Engineer: The target is a B3/B4 tRNA-binding domain-containing protein: MSTLHPQFEPLTYRLAWNGDFKLTPPRPERAELTEDRKKAVRSLLRAGGYKPSGRGRPASESLVKAFQEERFPQIHPVVDFFNWLSMETGLPISVLDHDLVVGDWEFRLGQPGESYIFNPSGQELKVEGLLLLADQDGATGSPVKDAQRTKISESTRNFLVVVWGTADLPESLARAAKEIEEWAPRLHLVSLS

The starting binder is a nanobody: EVQLAESGGGLVEPGGSLRLSCAASGRIFSLYDMGWGRQAPGKQRELVATISDTGSTDYVDSVKGRFTISRDNAKNTVYLQMNSLKPEDTAVYYCNAEDTVSPSFSRESWGQGTQVTVSS

Computed backbone of the complex, before any changes:
């Protein structure tokens, strides 16, 4: 049975939010995806044999493509902040509705034949060998796409945030932690536990 | 929001072929996962074919080998080539677009549909 990548170094946050949709998080002004960042994140995903390509590429790469095509998303102040942070650091970031997480959660690799639905249309992501976060009901998110079951909505007030970090990018990881600490009070996010 | 307009439906004999087209409005087409769903009378709509923004395709078993989805990003158009049609393929066919750029949020859009009738 494959083990997690030895350089895997996530940041996890439980954040409570007051629901102020008028807040304006920062917006990206340039793409910051270097070959070193891309290589390090893809290496993280390959540890269990997963092949990060096409639809299965790291979420941070999809955000760069959207920025380059002048379509960087503006959806939800909290999600927009973390999408910006993903652009700035090159690290994939999941933003889950913590109230929809069932029981305890853990990091693990996807099992043979495992998949989850990732959008309202019912499309599935095949996750054999992929680093992911799972609760008692199964996968909730990964560095690629978050599971539909635990995705945020307009009613979400309690977030579980995962920065899919690697010790191979220590400056990116340090920047992510610093920016979350600085911006959380400005976005009315309160750390829990 | 993306707007989707399907065309190419019609009446066809069993064993025949049709090609559906879906014109998508806007410059964001290249970022979307696109697809085709169908809804037969009295049934739930089912997604039968999908194509990612990078060209990866997926099909339900009942249409594999007979249907081919493709996209032309320069024309903002998705196609469904339907061969070896059966009466069971009779349905309204809907174009589908999924905005999945953010890993944390997805929004789907569906077109108005085009009727495909396969009759003996």
């Amino acid at each position: 049975m494959s083990t997690l990548h030895p350089q895997f170094e996530p940041l996890t946050y439980r954040l409570a939010w007051n629901g102020d949709f008028k807040l304006t998080p920062p917006r990206p002004e340039r793409a910051e995806l270097t070959e070193d960042r891309k290589k390090a994140v893809r290496s993280l995903l390959r540890a269990g044999g997963y092949k990060p390509s096409g639809r299965g590429r790291p979420a941070s790469e999809s955000l760069v493509k959207a920025f380059q095509e002048e379509r960087f998303p503006q959806i939800h102040p909290v999600v927009d902040f973390f999408n910006w942070l993903s652009m700035e650091t090159g690290l994939p970031i999941s933003v889950l509705d913590h109230d929809l997480v069932v029981g305890d959660w853990e990091f693990r690799l996807g099992q043979p034949g495992e998949s989850y639905i990732f959008n309202p249309s019912g499309q599935e992501l095949k996750v054999e060998g992929l680093l992911l976060l799972a609760d008692q009901d199964g996968a909730t998110g990964s560095p690629v796409k978050d599971a539909q079951r635990t995705k945020i909505s307009e009613s979400t007030r309690n977030f579980l945030v995962v920065v899919w970090g690697t010790a191979d990018l220590p400056e990116s990881l340090a920047r992510a932690a610093k920016e979350i600490e600085e911006w959380a009070p400005r976005l009315h996010l309160v750390s829990l536990s | 929001e993306v707007q989707l307009a399907e065309s190419g439906g019609g009446l066809v004999e069993p064993g025949g072929s049709l090609r559906l087209s879906c014109a998508a409005s806007g410059r964001i087409f290249s970022l979307y996962d696109m697809g085709w769903g169908r809804q037969a009378p009295g049934k739930q709509r089912e997604l039968v074919a999908t194509i990612s923004d990078t060209g990866s395709t997926d099909y339900v078993d009942s249409v594999k080998g007979r249907f081919t989805i493709s996209r032309d990003n320069a024309k903002n158009t998705v196609y469904l080539q339907m061969n070896s049609l059966k009466p069971e393929d009779t349905a309204v066919y809907y174009c589908n677009a999924e905005d999945t750029v953010s890993p944390s949020f997805s929004r789907e859009s569906w077109g108005q549909g085009t009727q495909v009738t396969v009759s003996s």

Where do they meet?

Analyst: Every structure and outcome here is a computed prediction, not a measurement. Numbering is sequential along each chain, not by an antibody scheme. The binder's CDR1 lies against target Lys65, Glu69 and Arg71, and binder Asp33 and Asp53 pair with target Arg55 and Arg57, respectively. CDR3 reaches hydrophobic target residues, including Leu63, Ile75 and Val79, and the target loops around Ser121 and Asp146.

Engineer: Is Glu98→Gln with Pro103→Glu, in CDR3, predicted to improve on the start?

Analyst: No, it is a large step backward. Glu98 hydrogen-bonds to target Ser121, while Pro103 rests on target Ala59 and bonds backbone to backbone with Asp146. The candidate cannot be placed reliably, so the cause stays open.

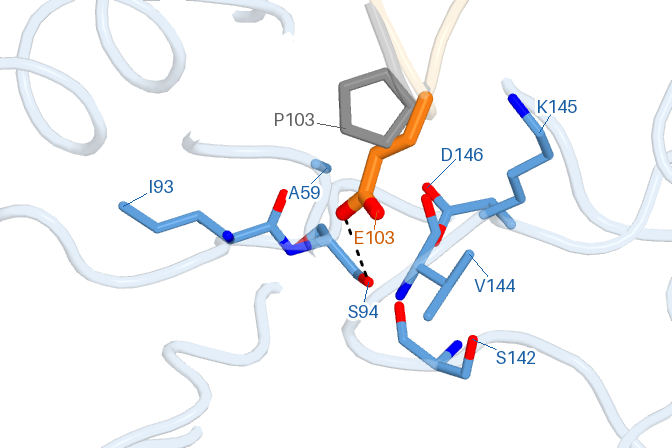
Pro103→Glu near target Ala59 and Asp146, with the old side chain gray, the new one orange and target residues blue. Each close-up shows one of several predicted models, with close polar atoms joined by dashes; a bond that most other predictions lack is treated as absent in the text.

Engineer: Does Glu98→Thr with Pro103→Met improve or spoil binding?

Analyst: It is predicted to spoil it. Methionine touches more of the target than proline, but Thr98 trades target Ser121 for Gln123, and binder Thr100 loses its bonds to target Lys145. The added packing may not repay those losses.

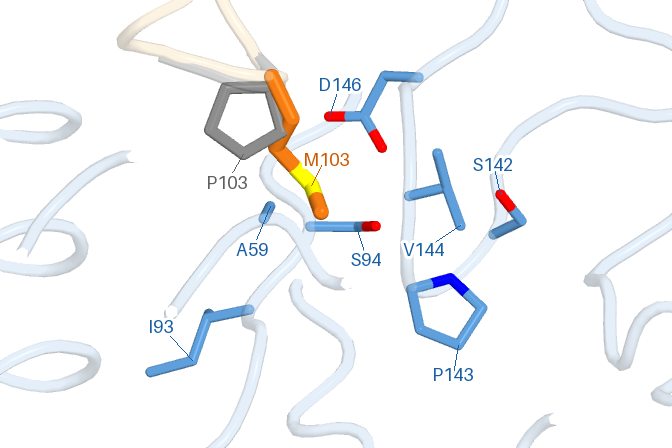
Pro103→Met near target Ala59, Ile93 and Asp146.

Engineer: Any benefit from Ser106→Asn with Glu108→Arg, further along CDR3?

Analyst: None, it is a large predicted liability. Position 106 still bonds to target Lys151, but 108 reverses charge and shifts its bond from target Ser121 to the Pro120 backbone. CDR1 also loses contacts with target Lys65, Glu69 and Arg71.

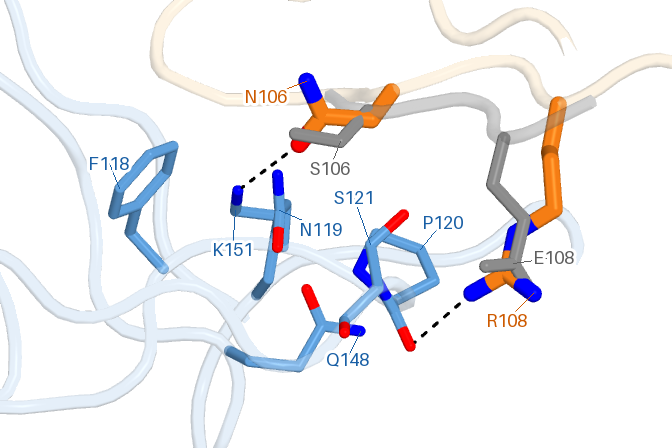
Ser106→Asn and Glu108→Arg near target Pro120, Ser121 and Lys151.

Engineer: Do Ile51→Arg in CDR2 and Ser104→Gly in CDR3 improve the fit?

Analyst: No, predicted binding worsens. Position 51 only grazes target Arg55 either way. Ser104 nestles against target Val79 and Val95, bonding to the Val95 backbone and Asp146. Glycine offers just a backbone bond to Asp146, making it the likelier cause.

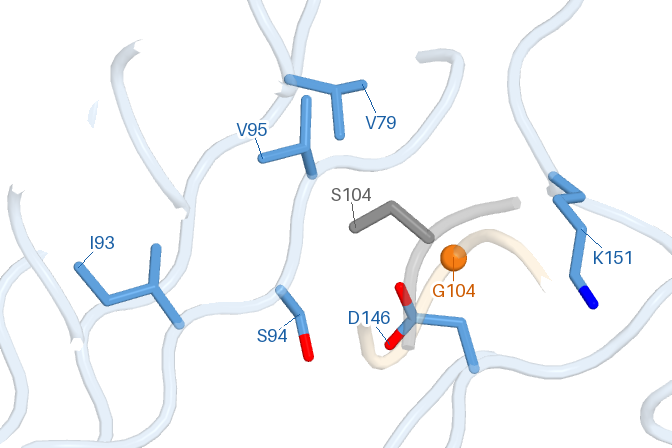
Ser104→Gly near target Val79, Val95 and Asp146.

Engineer: Could Ile28→Phe with Ser30→Arg, in CDR1, boost binding?

Analyst: Yes, a boost is predicted, and this candidate becomes the parent for further edits. Phenylalanine covers target Glu70 as well as Arg71, and arginine turns a hydrogen bond to target Glu69 into a salt bridge. Binder Arg27 and Asp99 gain bridges to target Glu70 and Arg71, respectively. Charge pairing and broader packing may both contribute.

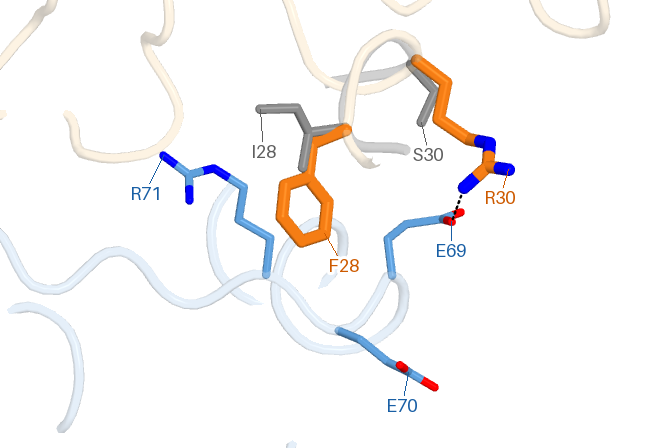
Ile28→Phe and Ser30→Arg near target Glu69, Glu70 and Arg71.

Engineer: Is Leu31→Met in CDR1 with Ser106→Val an improvement on that parent?

Analyst: No, a predicted step backward. Methionine lacks leucine's contacts with target Lys65 and Ala66, and valine has no hydroxyl for target Lys151. The binder shifts, breaking its bridges from Arg30 to target Glu69 and from Asp33 to target Arg55.

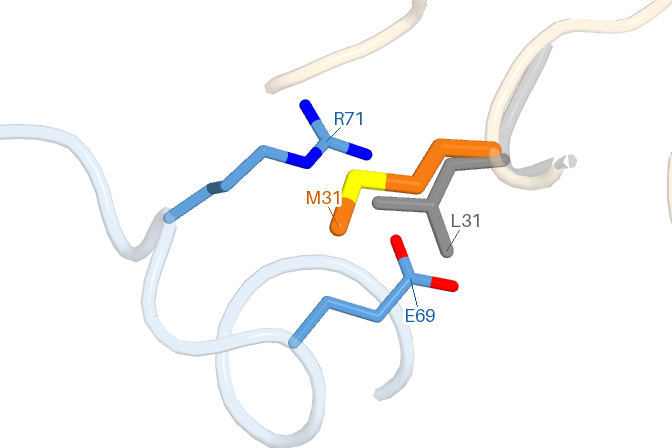
Leu31→Met near target Glu69 and Arg71, with the old binder laid onto the new pose.

Engineer: Does Pro103→Lys alone help or hurt?

Analyst: It is expected to hurt. Lysine stays on target Ala59 and adds a salt bridge to Asp146 and hydrogen bonds to Ser94 and Ser142. However, binder Leu47 and Asn96 lose target Ser121, and binder Thr50 loses target Gln123. Proline's rigidity may help seat the whole binder.

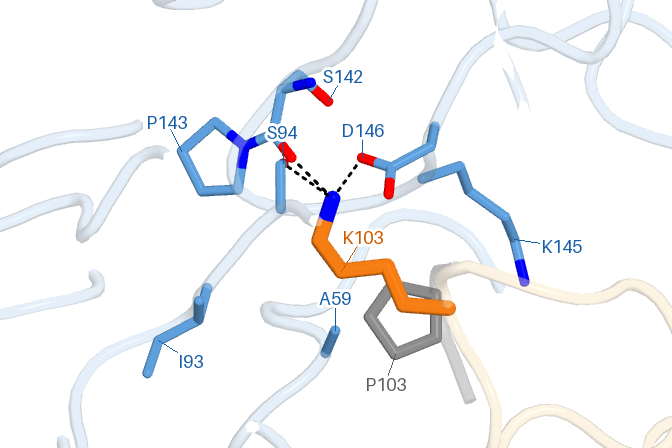
Pro103→Lys near target Ser94, Ser142 and Asp146.

Engineer: Any benefit from Arg27→Met in CDR1 with Ser102→Ala in CDR3?

Analyst: None, predicted binding is far worse. The edits remove the charge that pairs with target Glu70 and the hydroxyl that bonds to target Asn83. No dependable complex emerges, and either loss could matter.

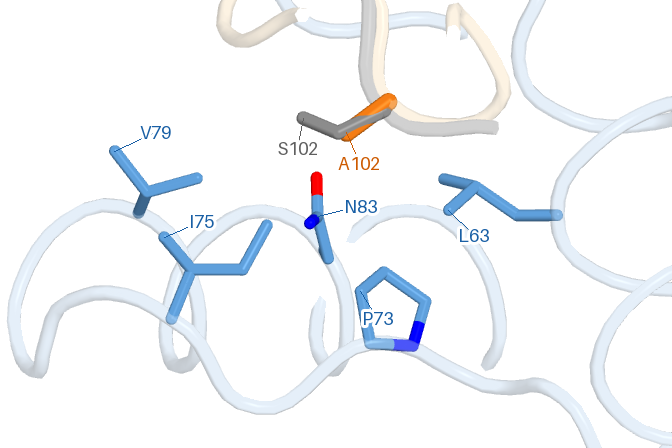
Ser102→Ala near target Val79 and Asn83.

Engineer: Do Asp33→Lys in CDR1 and Val101→Ala in CDR3 improve complementarity?

Analyst: No, modelled binding worsens sharply. In the parent, Asp33 pairs with target Arg55, and Val101 sits against target Leu63, Ala66 and Pro73. Charge repulsion and lost hydrophobic packing are both plausible, though the new arrangement is uncertain.

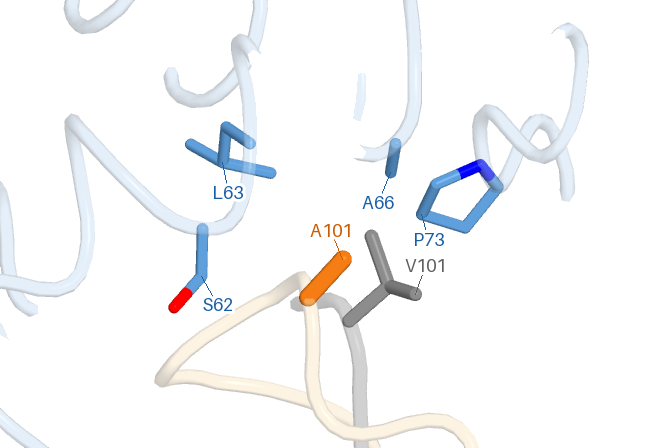
Val101→Ala near target Leu63, Ala66 and Pro73.

Engineer: Could Ser106→Asn by itself strengthen binding?

Analyst: No, it is predicted to weaken it greatly. Both residues touch target Asn119 and bond to Lys151, so local contacts don't explain it. Elsewhere, binder Asn96 and Glu98 lose bonds to target Ser121, perhaps because the larger side chain nudges CDR3.

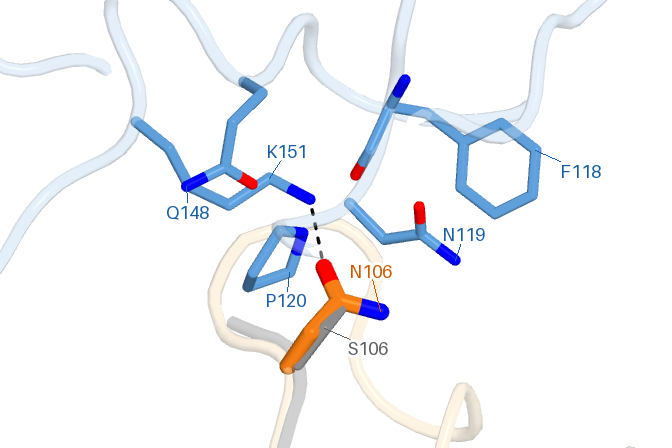
Ser106→Asn near target Asn119 and Lys151.

Engineer: Is Tyr32→Lys with Asp33→Thr, in CDR1, an improvement?

Analyst: No, a large predicted step backward. Tyr32 only brushes target Arg71, but lysine could bring a like charge near it, and threonine cannot keep the salt bridge to target Arg55. Without a trustworthy structure, both remain inferences.

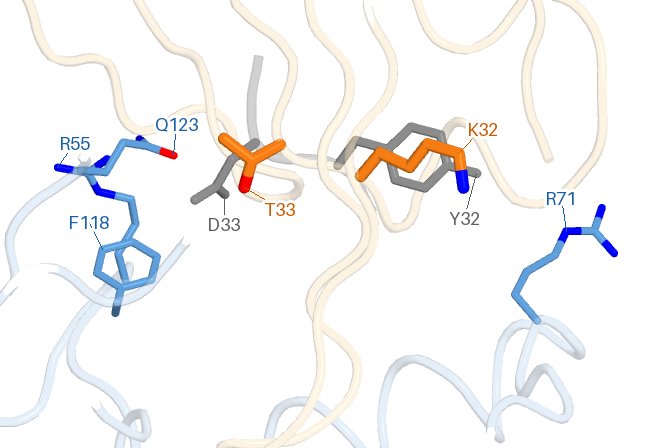
Asp33→Thr and Tyr32→Lys near target Arg55 and Arg71.

Engineer: Does Glu98→Asn improve or spoil binding?

Analyst: It is predicted to improve it, and it joins the parent. Asparagine keeps the contact with target Asn119 and a bond to Ser121, though not the one to its backbone. The contacts show no clear reason for the gain; a shorter, neutral side chain may suit this uncharged polar loop.

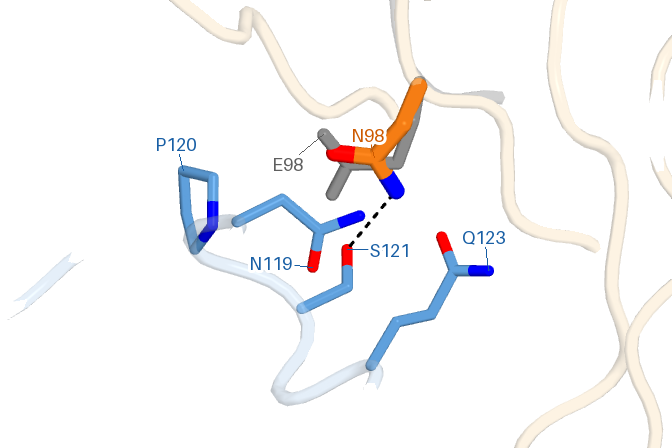
Glu98→Asn near target Asn119, Ser121 and Gln123.

Engineer: Any benefit from Asn98→Asp with its neighbour Asp99→Thr?

Analyst: None, it is a serious predicted liability. Negative charge returns beside target Ser121, and the charge that pairs with target Arg71 disappears. The candidate's placement is too uncertain to say which matters more.

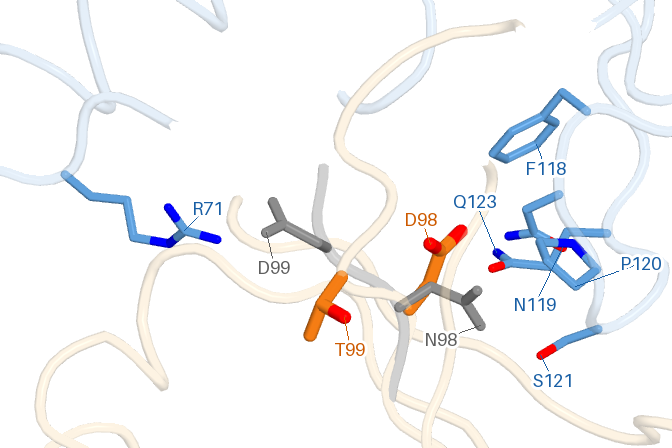
Asn98→Asp and Asp99→Thr near target Arg71 and Ser121, with the candidate laid onto the parent's pose.

Engineer: Does Arg27→His with Asn98→Leu improve the fit?

Analyst: No, predicted binding is much worse. Histidine loses the bridge to target Glu70 and finds no lasting partner. Leucine lies against target Phe118 and Asn119, but its side chain cannot bond to Ser121, which binder Leu47 and Asn96 also lose.

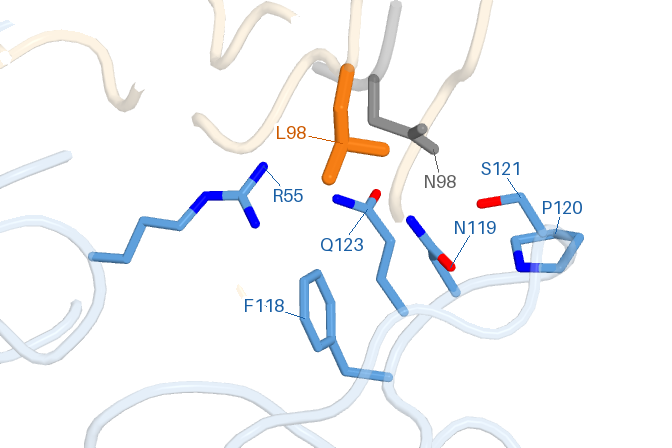
Asn98→Leu near target Phe118, Asn119 and Ser121.

Engineer: Could Phe105→Trp with Glu108→Ser, in CDR3, boost binding?

Analyst: Yes, a boost is expected, and both edits carry forward. Phenylalanine touches only target Ile75, whereas the larger indole also reaches His76, Val79, Ile152, Ser153 and Glu154. Ser108 keeps glutamate's contacts and adds a bond to the target Ser121 backbone, while binder Trp110 settles against that serine. Either edit could supply the gain.

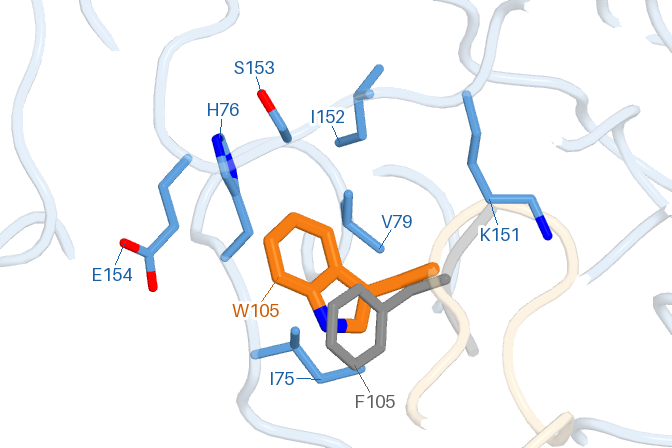
Phe105→Trp near target Ile75, Val79 and Ile152.

Engineer: Is Phe28→Met with Pro103→Phe an improvement on this parent?

Analyst: No, it is predicted to be far worse. Methionine keeps target Arg71 but loses Glu70. Phe103 leaves target Ala59 and Asp146 for Asn83, which loses its bond to binder Ser102. The bulky ring may distort CDR3.

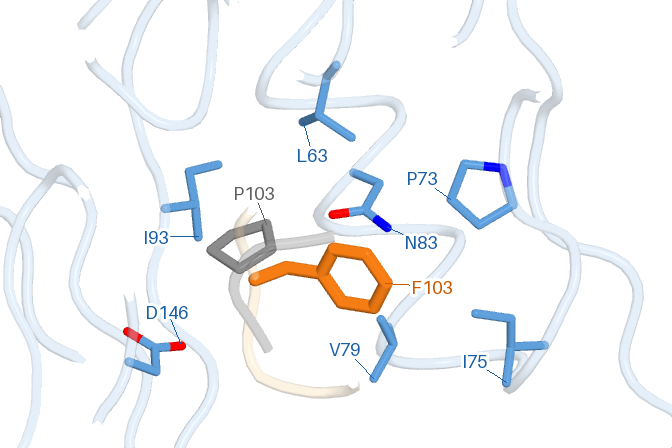
Pro103→Phe near target Asn83 and Asp146.

Engineer: Which design is best overall?

Analyst: The one with Ile28→Phe, Ser30→Arg, Glu98→Asn, Phe105→Trp and Glu108→Ser. It is predicted to bind far better than the start, with a confidently modelled interface: EVQLAESGGGLVEPGGSLRLSCAASGRFFRLYDMGWGRQAPGKQRELVATISDTGSTDYVDSVKGRFTISRDNAKNTVYLQMNSLKPEDTAVYYCNANDTVSPSWSRSSWGQGTQVTVSS

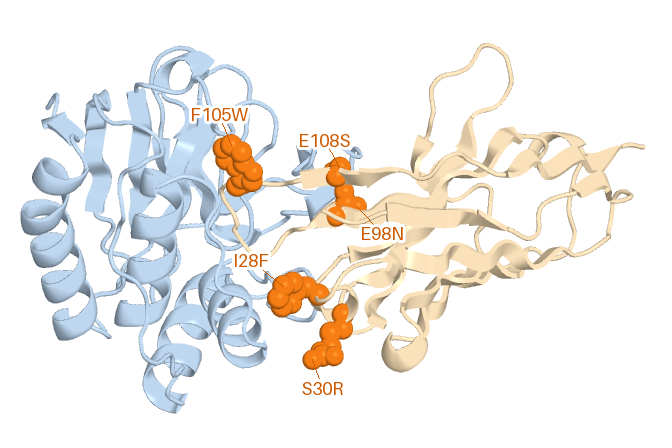
The whole final complex, with the target pale blue, the binder pale orange and side chains that differ from the start as orange spheres.

Engineer: What does this target want from a binder?

Analyst: The predictions favor matched charges: binder Arg27 and Arg30 facing target Glu70 and Glu69, and binder aspartates at 33, 53 and 99 facing target Arg55, Arg57 and Arg71. For packing, they favor designs with aromatics at binder 28 and 105, leucine at 31 and valine at 101. Small polar side chains supply hydrogen bonds: binder Asn98 and Ser108 to the target's Ser121 loop, and binder serines at 102, 104 and 106 to target Asn83, Asp146 and Lys151.

Single edits support binder Asn98, Pro103 and Ser106; the other preferences rest on paired edits or contacts alone. The predictions disfavor removing salt bridges, enlarging Ser106 or replacing Pro103, even with a residue that touches more of the target, since local gains can come with lost hydrogen bonds elsewhere.